# Side-chain recognition between a minibinder and a HigA2-like protein

Target sequence, a HigA2-like helix-turn-helix domain-containing protein from Eubacteriales: MEGKDRQLSGFLEVLVSYHGISKLTIAKMAGVEENDIDRLLANPPEKIEIEVKYKIAVTVMEGVSQTKM

Starting sequence of the 90-residue minibinder: SRRLVRRMQRRVAGLSPRTQRRLRQMFFNIVMPLREEMAEAGAGDPEITRAARRMARVAAAAPVEEAFDEVASIGKEIVRLLEERLRERQ

The site on the target was largely helical. Its nonpolar surface included Phe11, Leu15, Ala57, Val60, Met61 and Val64. Elsewhere the target offered a loop running from His19 to Ile21, and a stretch where Ile50 and Tyr54 lay among the charged Glu51, Lys53 and Lys55.

In the starting design, the binder's helix 1 lay against that loop and target residues Met29 and Glu62 to Val64. Helix 2 ran from target Phe11 toward Ile50, and helix 4 followed the target from Glu51 to Ser65. All structures and binding effects described here were inferred by computation, and none was measured.

## Polar side chains of helices 4 and 1

The first step put valine in place of Lys76 in the binder's helix 4, and predicted affinity stayed about the same. The lysine had formed a salt bridge with target Glu62, whereas valine rested against both Glu62 and Val58. New nonpolar contact may have offset the missing charge pair. The starting sequence remained the best design so far.

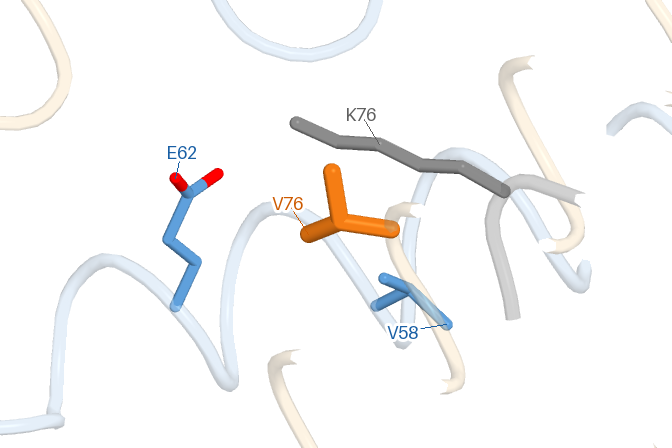
Valine in place of binder Lys76, with the old side chain in gray, the new one in orange and target Val58 and Glu62 in blue. Each close-up shows one of several predicted models, with close polar atoms joined by dashes; the description keeps to bonds found in a majority of the models.

With threonine in place of Gln9 in the binder's helix 1, computed binding went down. Glutamine had hydrogen-bonded to the backbone of target Glu62 and leaned on Gly63. The variant could not be placed reliably, so its contacts were uncertain. Threonine is shorter and less suited to helices, either of which might have mattered. Gln9 was kept.

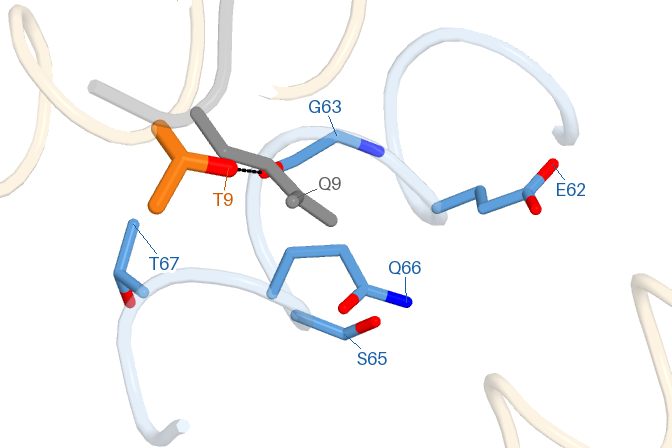
Threonine in place of binder Gln9, shown with target Glu62, Gly63 and Ser65 to Thr67.

Lysine in place of Arg7, also in helix 1, was predicted to be tolerated. Neither side chain held a lasting contact with the target, and the swap preserved the positive charge. Binder Arg24 and Val31 picked up contacts with target Val64 and Met61, respectively, but to no clear benefit, and the swap was not carried forward.

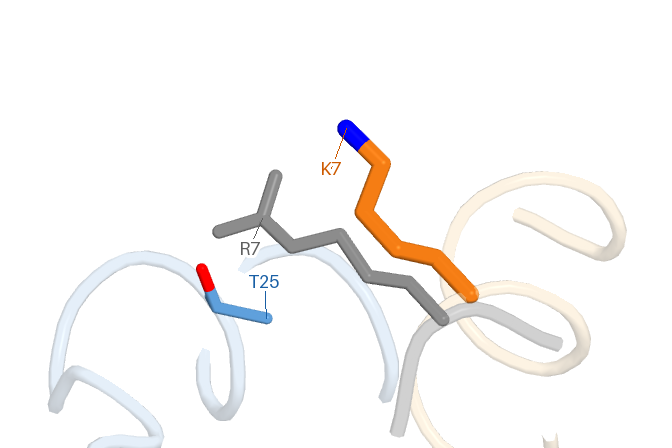
Lysine in place of binder Arg7, shown with target Thr25.

## Around target Tyr54 and Glu51

Leucine in place of Ala52, in the binder's helix 3, increased predicted affinity. Alanine had made no stable contact, and leucine only grazed target Tyr54. Elsewhere, binder Val31 met target Met61 and binder Leu34 met target Lys4, while binder Val79 left Tyr54. So light a touch hardly explained the gain; the larger side chain may have adjusted how the binder's helices sat together. The Leu52 variant became the best design so far.

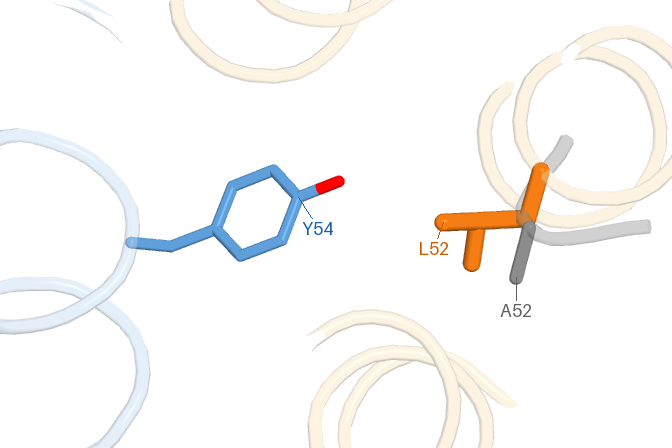
Leucine in place of binder Ala52, shown with target Tyr54.

The next step, tyrosine in place of Gly42 in the binder's helix 2, was predicted to boost binding. Glycine had offered the target no persistent contact, but tyrosine lay against target Glu51 and hydrogen-bonded to it. Binder Leu34 also reached target Lys53, and binder Val79 regained target Tyr54. Tyrosine plausibly suited the glutamate because its ring can cover the carbon stem while its hydroxyl donates a hydrogen bond. Replacing glycine may also have steadied the helix. Tyr42 was carried forward with Leu52.

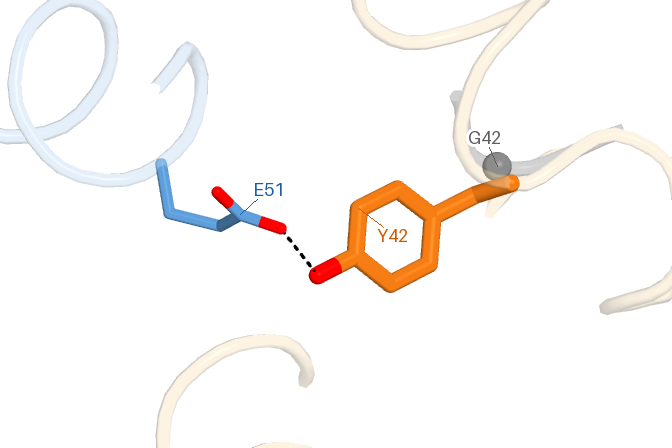
Tyrosine in place of binder Gly42, shown with target Glu51.

## Along target Glu62 to Val64 and the His19 loop

Computed binding hardly moved with lysine in place of Arg24 in the binder's helix 2. Arginine had rested on target Val64, which lysine merely brushed. Binder Gln9 gained a main-chain hydrogen bond to target Gly63 and binder Asp69 met target Thr67, but binder Glu37 came near the like charge of target Glu2. These shifts may have cancelled out, and Arg24 stayed.

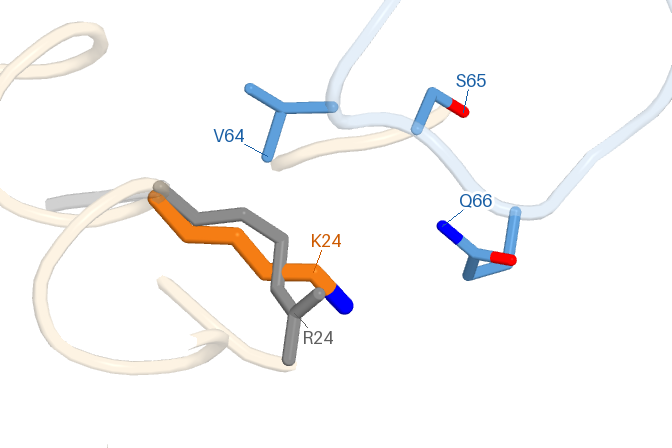
Lysine in place of binder Arg24, shown with target Val64, Ser65 and Gln66.

For asparagine in place of binder Gln9, the predicted effect was neutral. The shorter amide kept the hydrogen bond to the backbone of target Glu62, and it bonded to the backbone of Gly63 where glutamine had simply packed. Set beside the threonine result, this suggested that an amide able to reach the target's main chain mattered more than its exact length. The best design so far was unchanged.

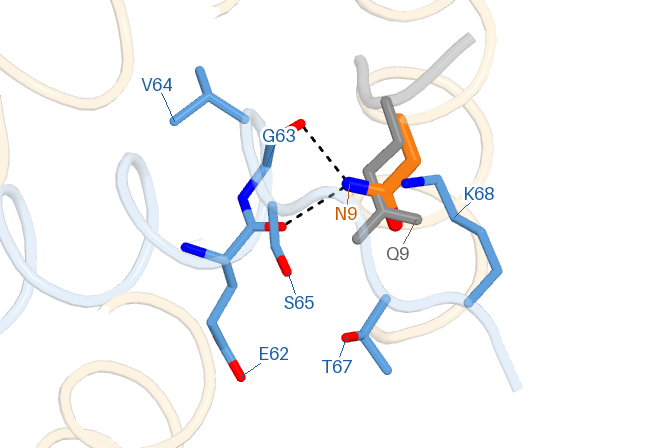
Asparagine in place of binder Gln9, shown with target Glu62 to Ser65, Thr67 and Lys68.

Isoleucine in place of Val5, in the binder's helix 1, left predicted affinity much as it was. Both branched, nonpolar side chains sat against target Met29 and Glu62. The extra carbon found no new partner, and valine was retained.

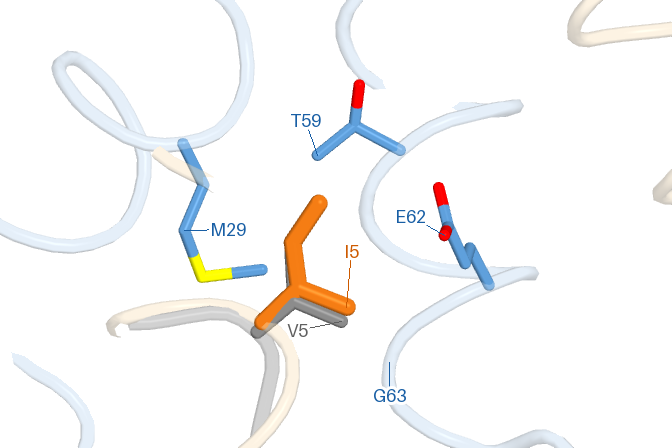
Isoleucine in place of binder Val5, shown with target Met29, Thr59, Glu62 and Gly63.

Farther along that helix, histidine in place of Arg11 was predicted to be tolerated. Arginine had hydrogen-bonded to the backbone of target His19 and Gly20 and lain against Ile21. Histidine concentrated on His19, both touching it and hydrogen-bonding to it. Binder Gln9 added a main-chain bond to target Gly63, and binder Phe27 met target Val64. A different polar attachment to the loop apparently served about as well, but the swap was not adopted.

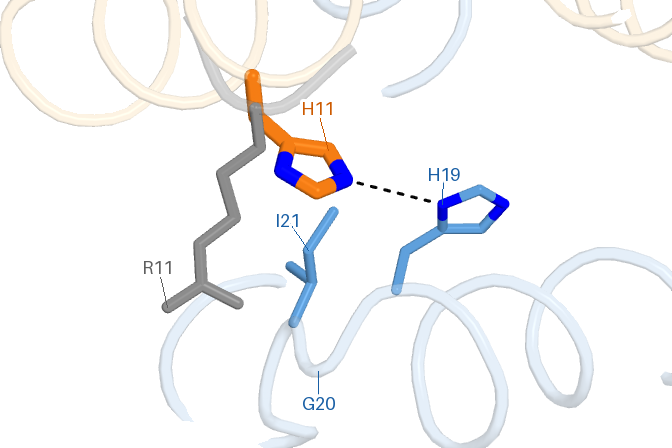
Histidine in place of binder Arg11, shown with target His19, Gly20 and Ile21.

## Target Lys53, the loop and Lys55

Predicted affinity decreased with asparagine in place of Glu37 in the binder's helix 2. Both residues touched target Ile50, but the shorter, neutral amide could not reproduce the salt bridge to target Lys53. Binder Leu34 lost its contact with that lysine too. The missing charge pair was the likeliest cause, and Glu37 remained.

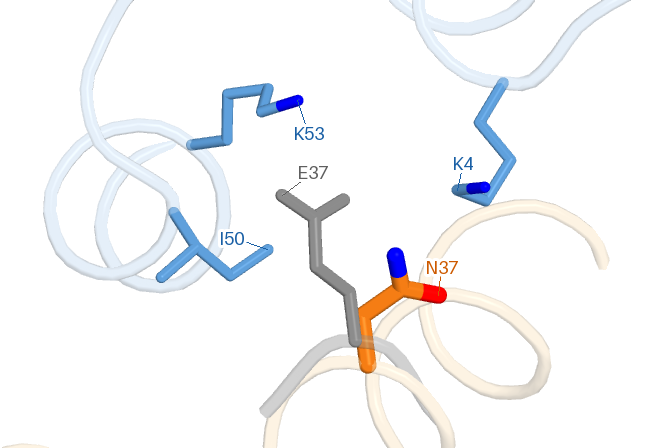
Asparagine in place of binder Glu37, shown with target Lys4, Ile50 and Lys53.

Alanine in place of binder Arg11 was predicted to diminish binding. A methyl group could supply neither the hydrogen bonds to target His19 and Gly20 nor the contact with Ile21, and binder Leu23 also parted from target Val64. Since alanine suits helices well, the decline probably reflected the lost attachment to the loop, which histidine had preserved. The swap was dropped.

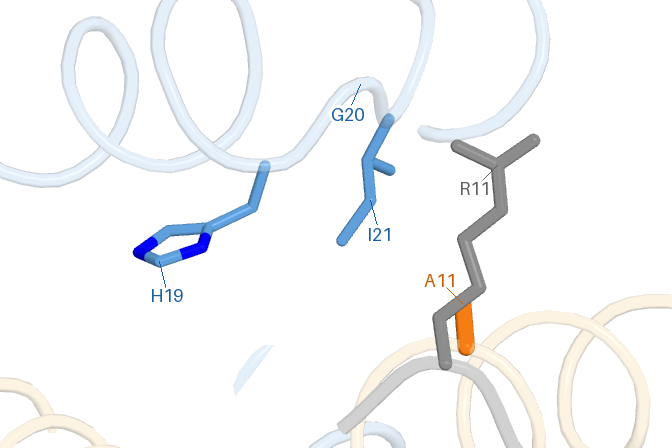
Alanine in place of binder Arg11, shown with the target loop from His19 to Ile21.

Phenylalanine in place of Val79, in the binder's helix 4, made little difference to computed binding. Valine had nestled among target Tyr54, Lys55 and Val58; the ring kept Lys55 and reached Ala30 instead of the others. Binder Gln9 and Asp69 gained hydrogen bonds to the target's Ser65 backbone and Thr67, respectively. Against that, binder Leu34 left target Tyr54, and binder Arg6 approached the like charge of target Lys68. The bulk seemed only to trade contacts, and Val79 stayed.

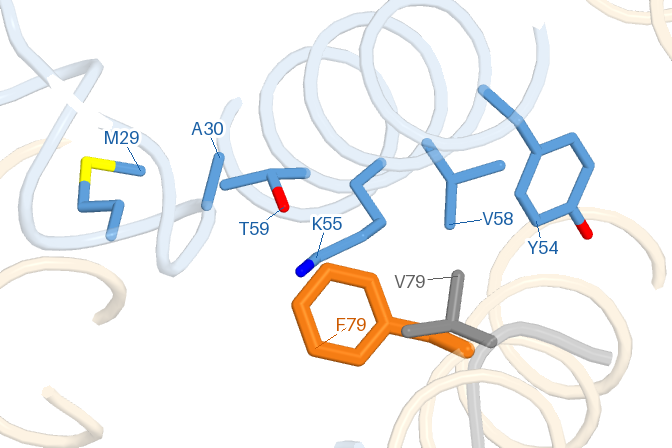
Phenylalanine in place of binder Val79, shown with target residues including Ala30, Tyr54, Lys55 and Val58.

## The backbone of helix 1

Proline in place of binder Val12 was predicted to be damaging. Valine had pressed on target Val64, whereas proline only skimmed Lys68. Earlier in the helix, binder Leu4 lost target Lys28, and binder Val5 lost target Met29 and Glu62. Proline lacks the amide hydrogen that a helix uses for its internal bonds, so the losses suggested a distorted or displaced helix 1. Val12 was retained.

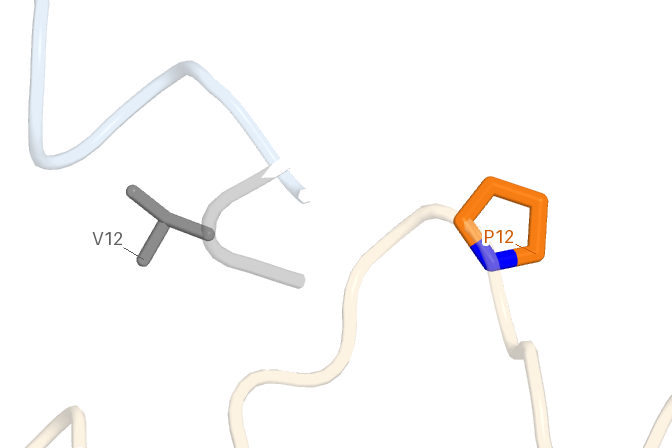
Proline in place of binder Val12, with the old binder laid onto the new pose and no target residue near enough to draw.

With proline in place of binder Arg11, the predicted effect was negative. Proline touched target His19 but made none of arginine's hydrogen bonds to the loop. Although binder Val12 gained target Thr67, binder Leu4, Val5 and Met8 lost target Lys28, Glu62 and Leu15, respectively. The swap probably both removed a polar attachment and disturbed the helix, and it was set aside.

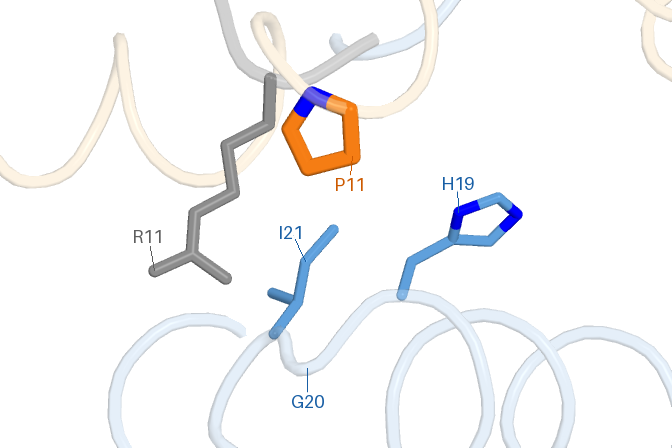
Proline in place of binder Arg11, shown with target His19, Gly20 and Ile21.

## Nonpolar surfaces facing helices 2 and 4

Computed binding went down with tryptophan in place of Ala41 in the binder's helix 2. Alanine had only just reached target Ile50, and tryptophan made fuller contact with it, so the contacts did not explain the result. The large ring may have been awkward to accommodate or left mostly exposed. Ala41 stayed.

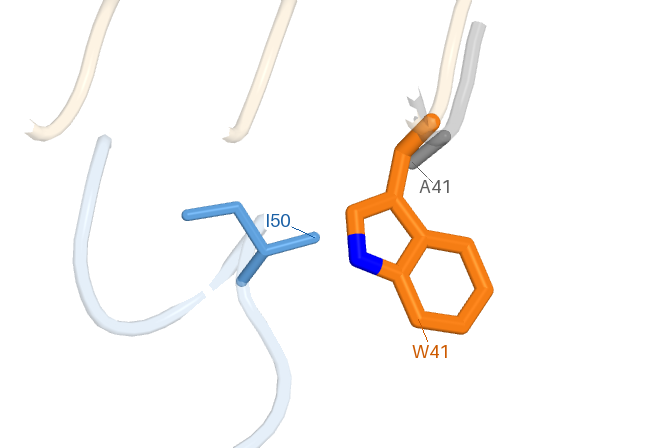
Tryptophan in place of binder Ala41, shown with target Ile50.

Isoleucine in place of Phe27, in the same helix, increased predicted affinity greatly. Phenylalanine had contacted target Phe11, Leu15, Val60 and Met61. Isoleucine gave up Leu15, kept the rest and added Ala57, while binder Leu23 came to rest on target Phe11. Both side chains are hydrophobic, so shape was the probable difference: the smaller, branched one may have fitted this surface more closely than a flat ring. Ile27 joined Leu52 and Tyr42 in the best design so far.

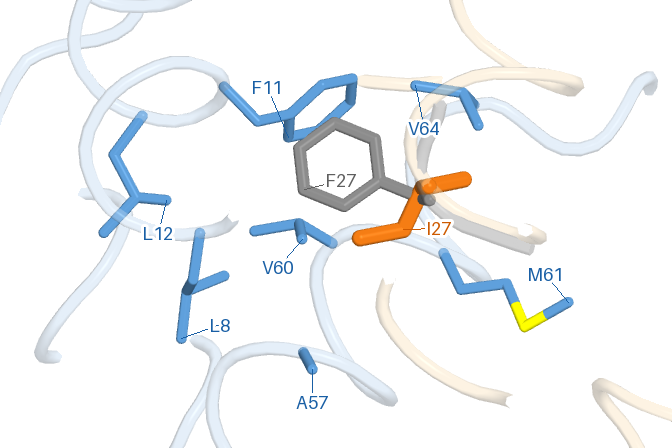
Isoleucine in place of binder Phe27, shown with target residues including Phe11, Ala57, Val60 and Met61.

Isoleucine in place of Gly75, in the binder's helix 4, was predicted to diminish binding. Glycine had made only faint contact with target Tyr54 and Val58, and isoleucine engaged both. Binder Arg24 and Leu34 also gained target Gln66 and Ile50, respectively. However, binder Ile27 and Val31 lost target Ala57, binder Phe28 lost target Met61, and binder Glu37 neared the like charge of target Asp5. The added bulk may have levered helix 2 out of position. Gly75 was kept.

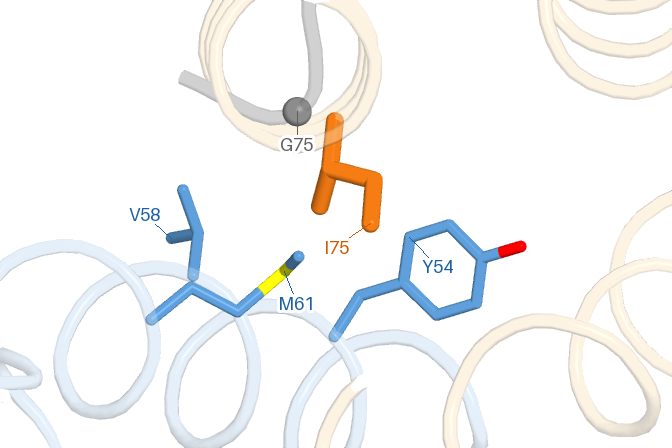
Isoleucine in place of binder Gly75, shown with target Tyr54, Val58 and Met61.

With glutamine in place of binder Ile27, computed binding went down sharply. Glutamine still touched target Phe11, Val60 and Met61, reached Val64, and exchanged packing against Ala57 for a hydrogen bond to its backbone. Binder Leu23, Phe28 and Val79 lost target Val64, Met61 and Tyr54, respectively. The hydrogen bond probably could not repay the cost of taking an amide out of water into such nonpolar surroundings. Ile27 remained.

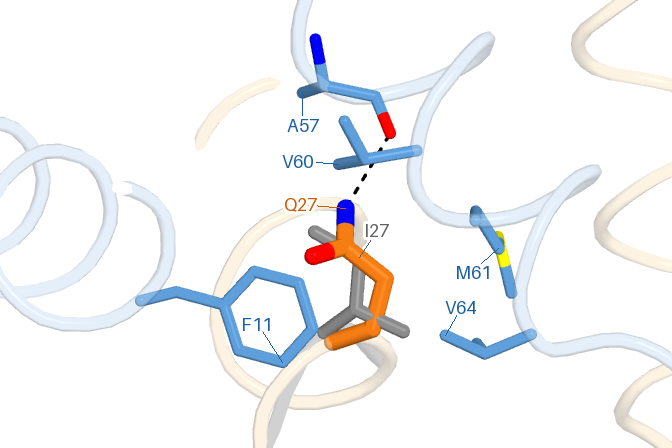
Glutamine in place of binder Ile27, shown with target Phe11, Ala57, Val60, Met61 and Val64.

## The interface as a whole

The best design overall carried isoleucine in place of Phe27, tyrosine in place of Gly42 and leucine in place of Ala52. Its predicted binding was far better than that of the start, and its interface was modelled with confidence.

Its sequence was: SRRLVRRMQRRVAGLSPRTQRRLRQMIFNIVMPLREEMAEAYAGDPEITRALRRMARVAAAAPVEEAFDEVASIGKEIVRLLEERLRERQ

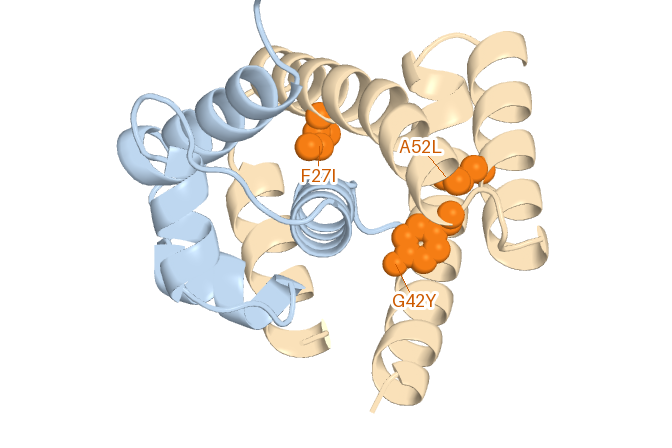
The whole final complex, with the target in pale blue, the binder in pale orange and the side chains that differ from the start as orange spheres.

Above all, the predictions favored a branched, nonpolar side chain at binder position 27, facing target Phe11, Ala57, Val60 and Met61. They also favored glutamate at binder position 37 to pair with target Lys53, tyrosine at position 42 to bond with target Glu51, and leucine at position 52, perhaps as indirect support. In helix 1 they preferred hydrogen-bonding side chains of suitable shape: glutamine or asparagine at position 9, and arginine or histidine at position 11. Binder positions 5, 7, 24, 76 and 79 each accepted the alternative tried.

The predictions disfavored a polar amide at binder position 27 most strongly, along with asparagine at 37, threonine at 9, alanine at 11 and proline at 11 or 12. At positions 41 and 75 they favored the small residues over the bulky ones tried, even though the larger side chains made fuller local contact with the target.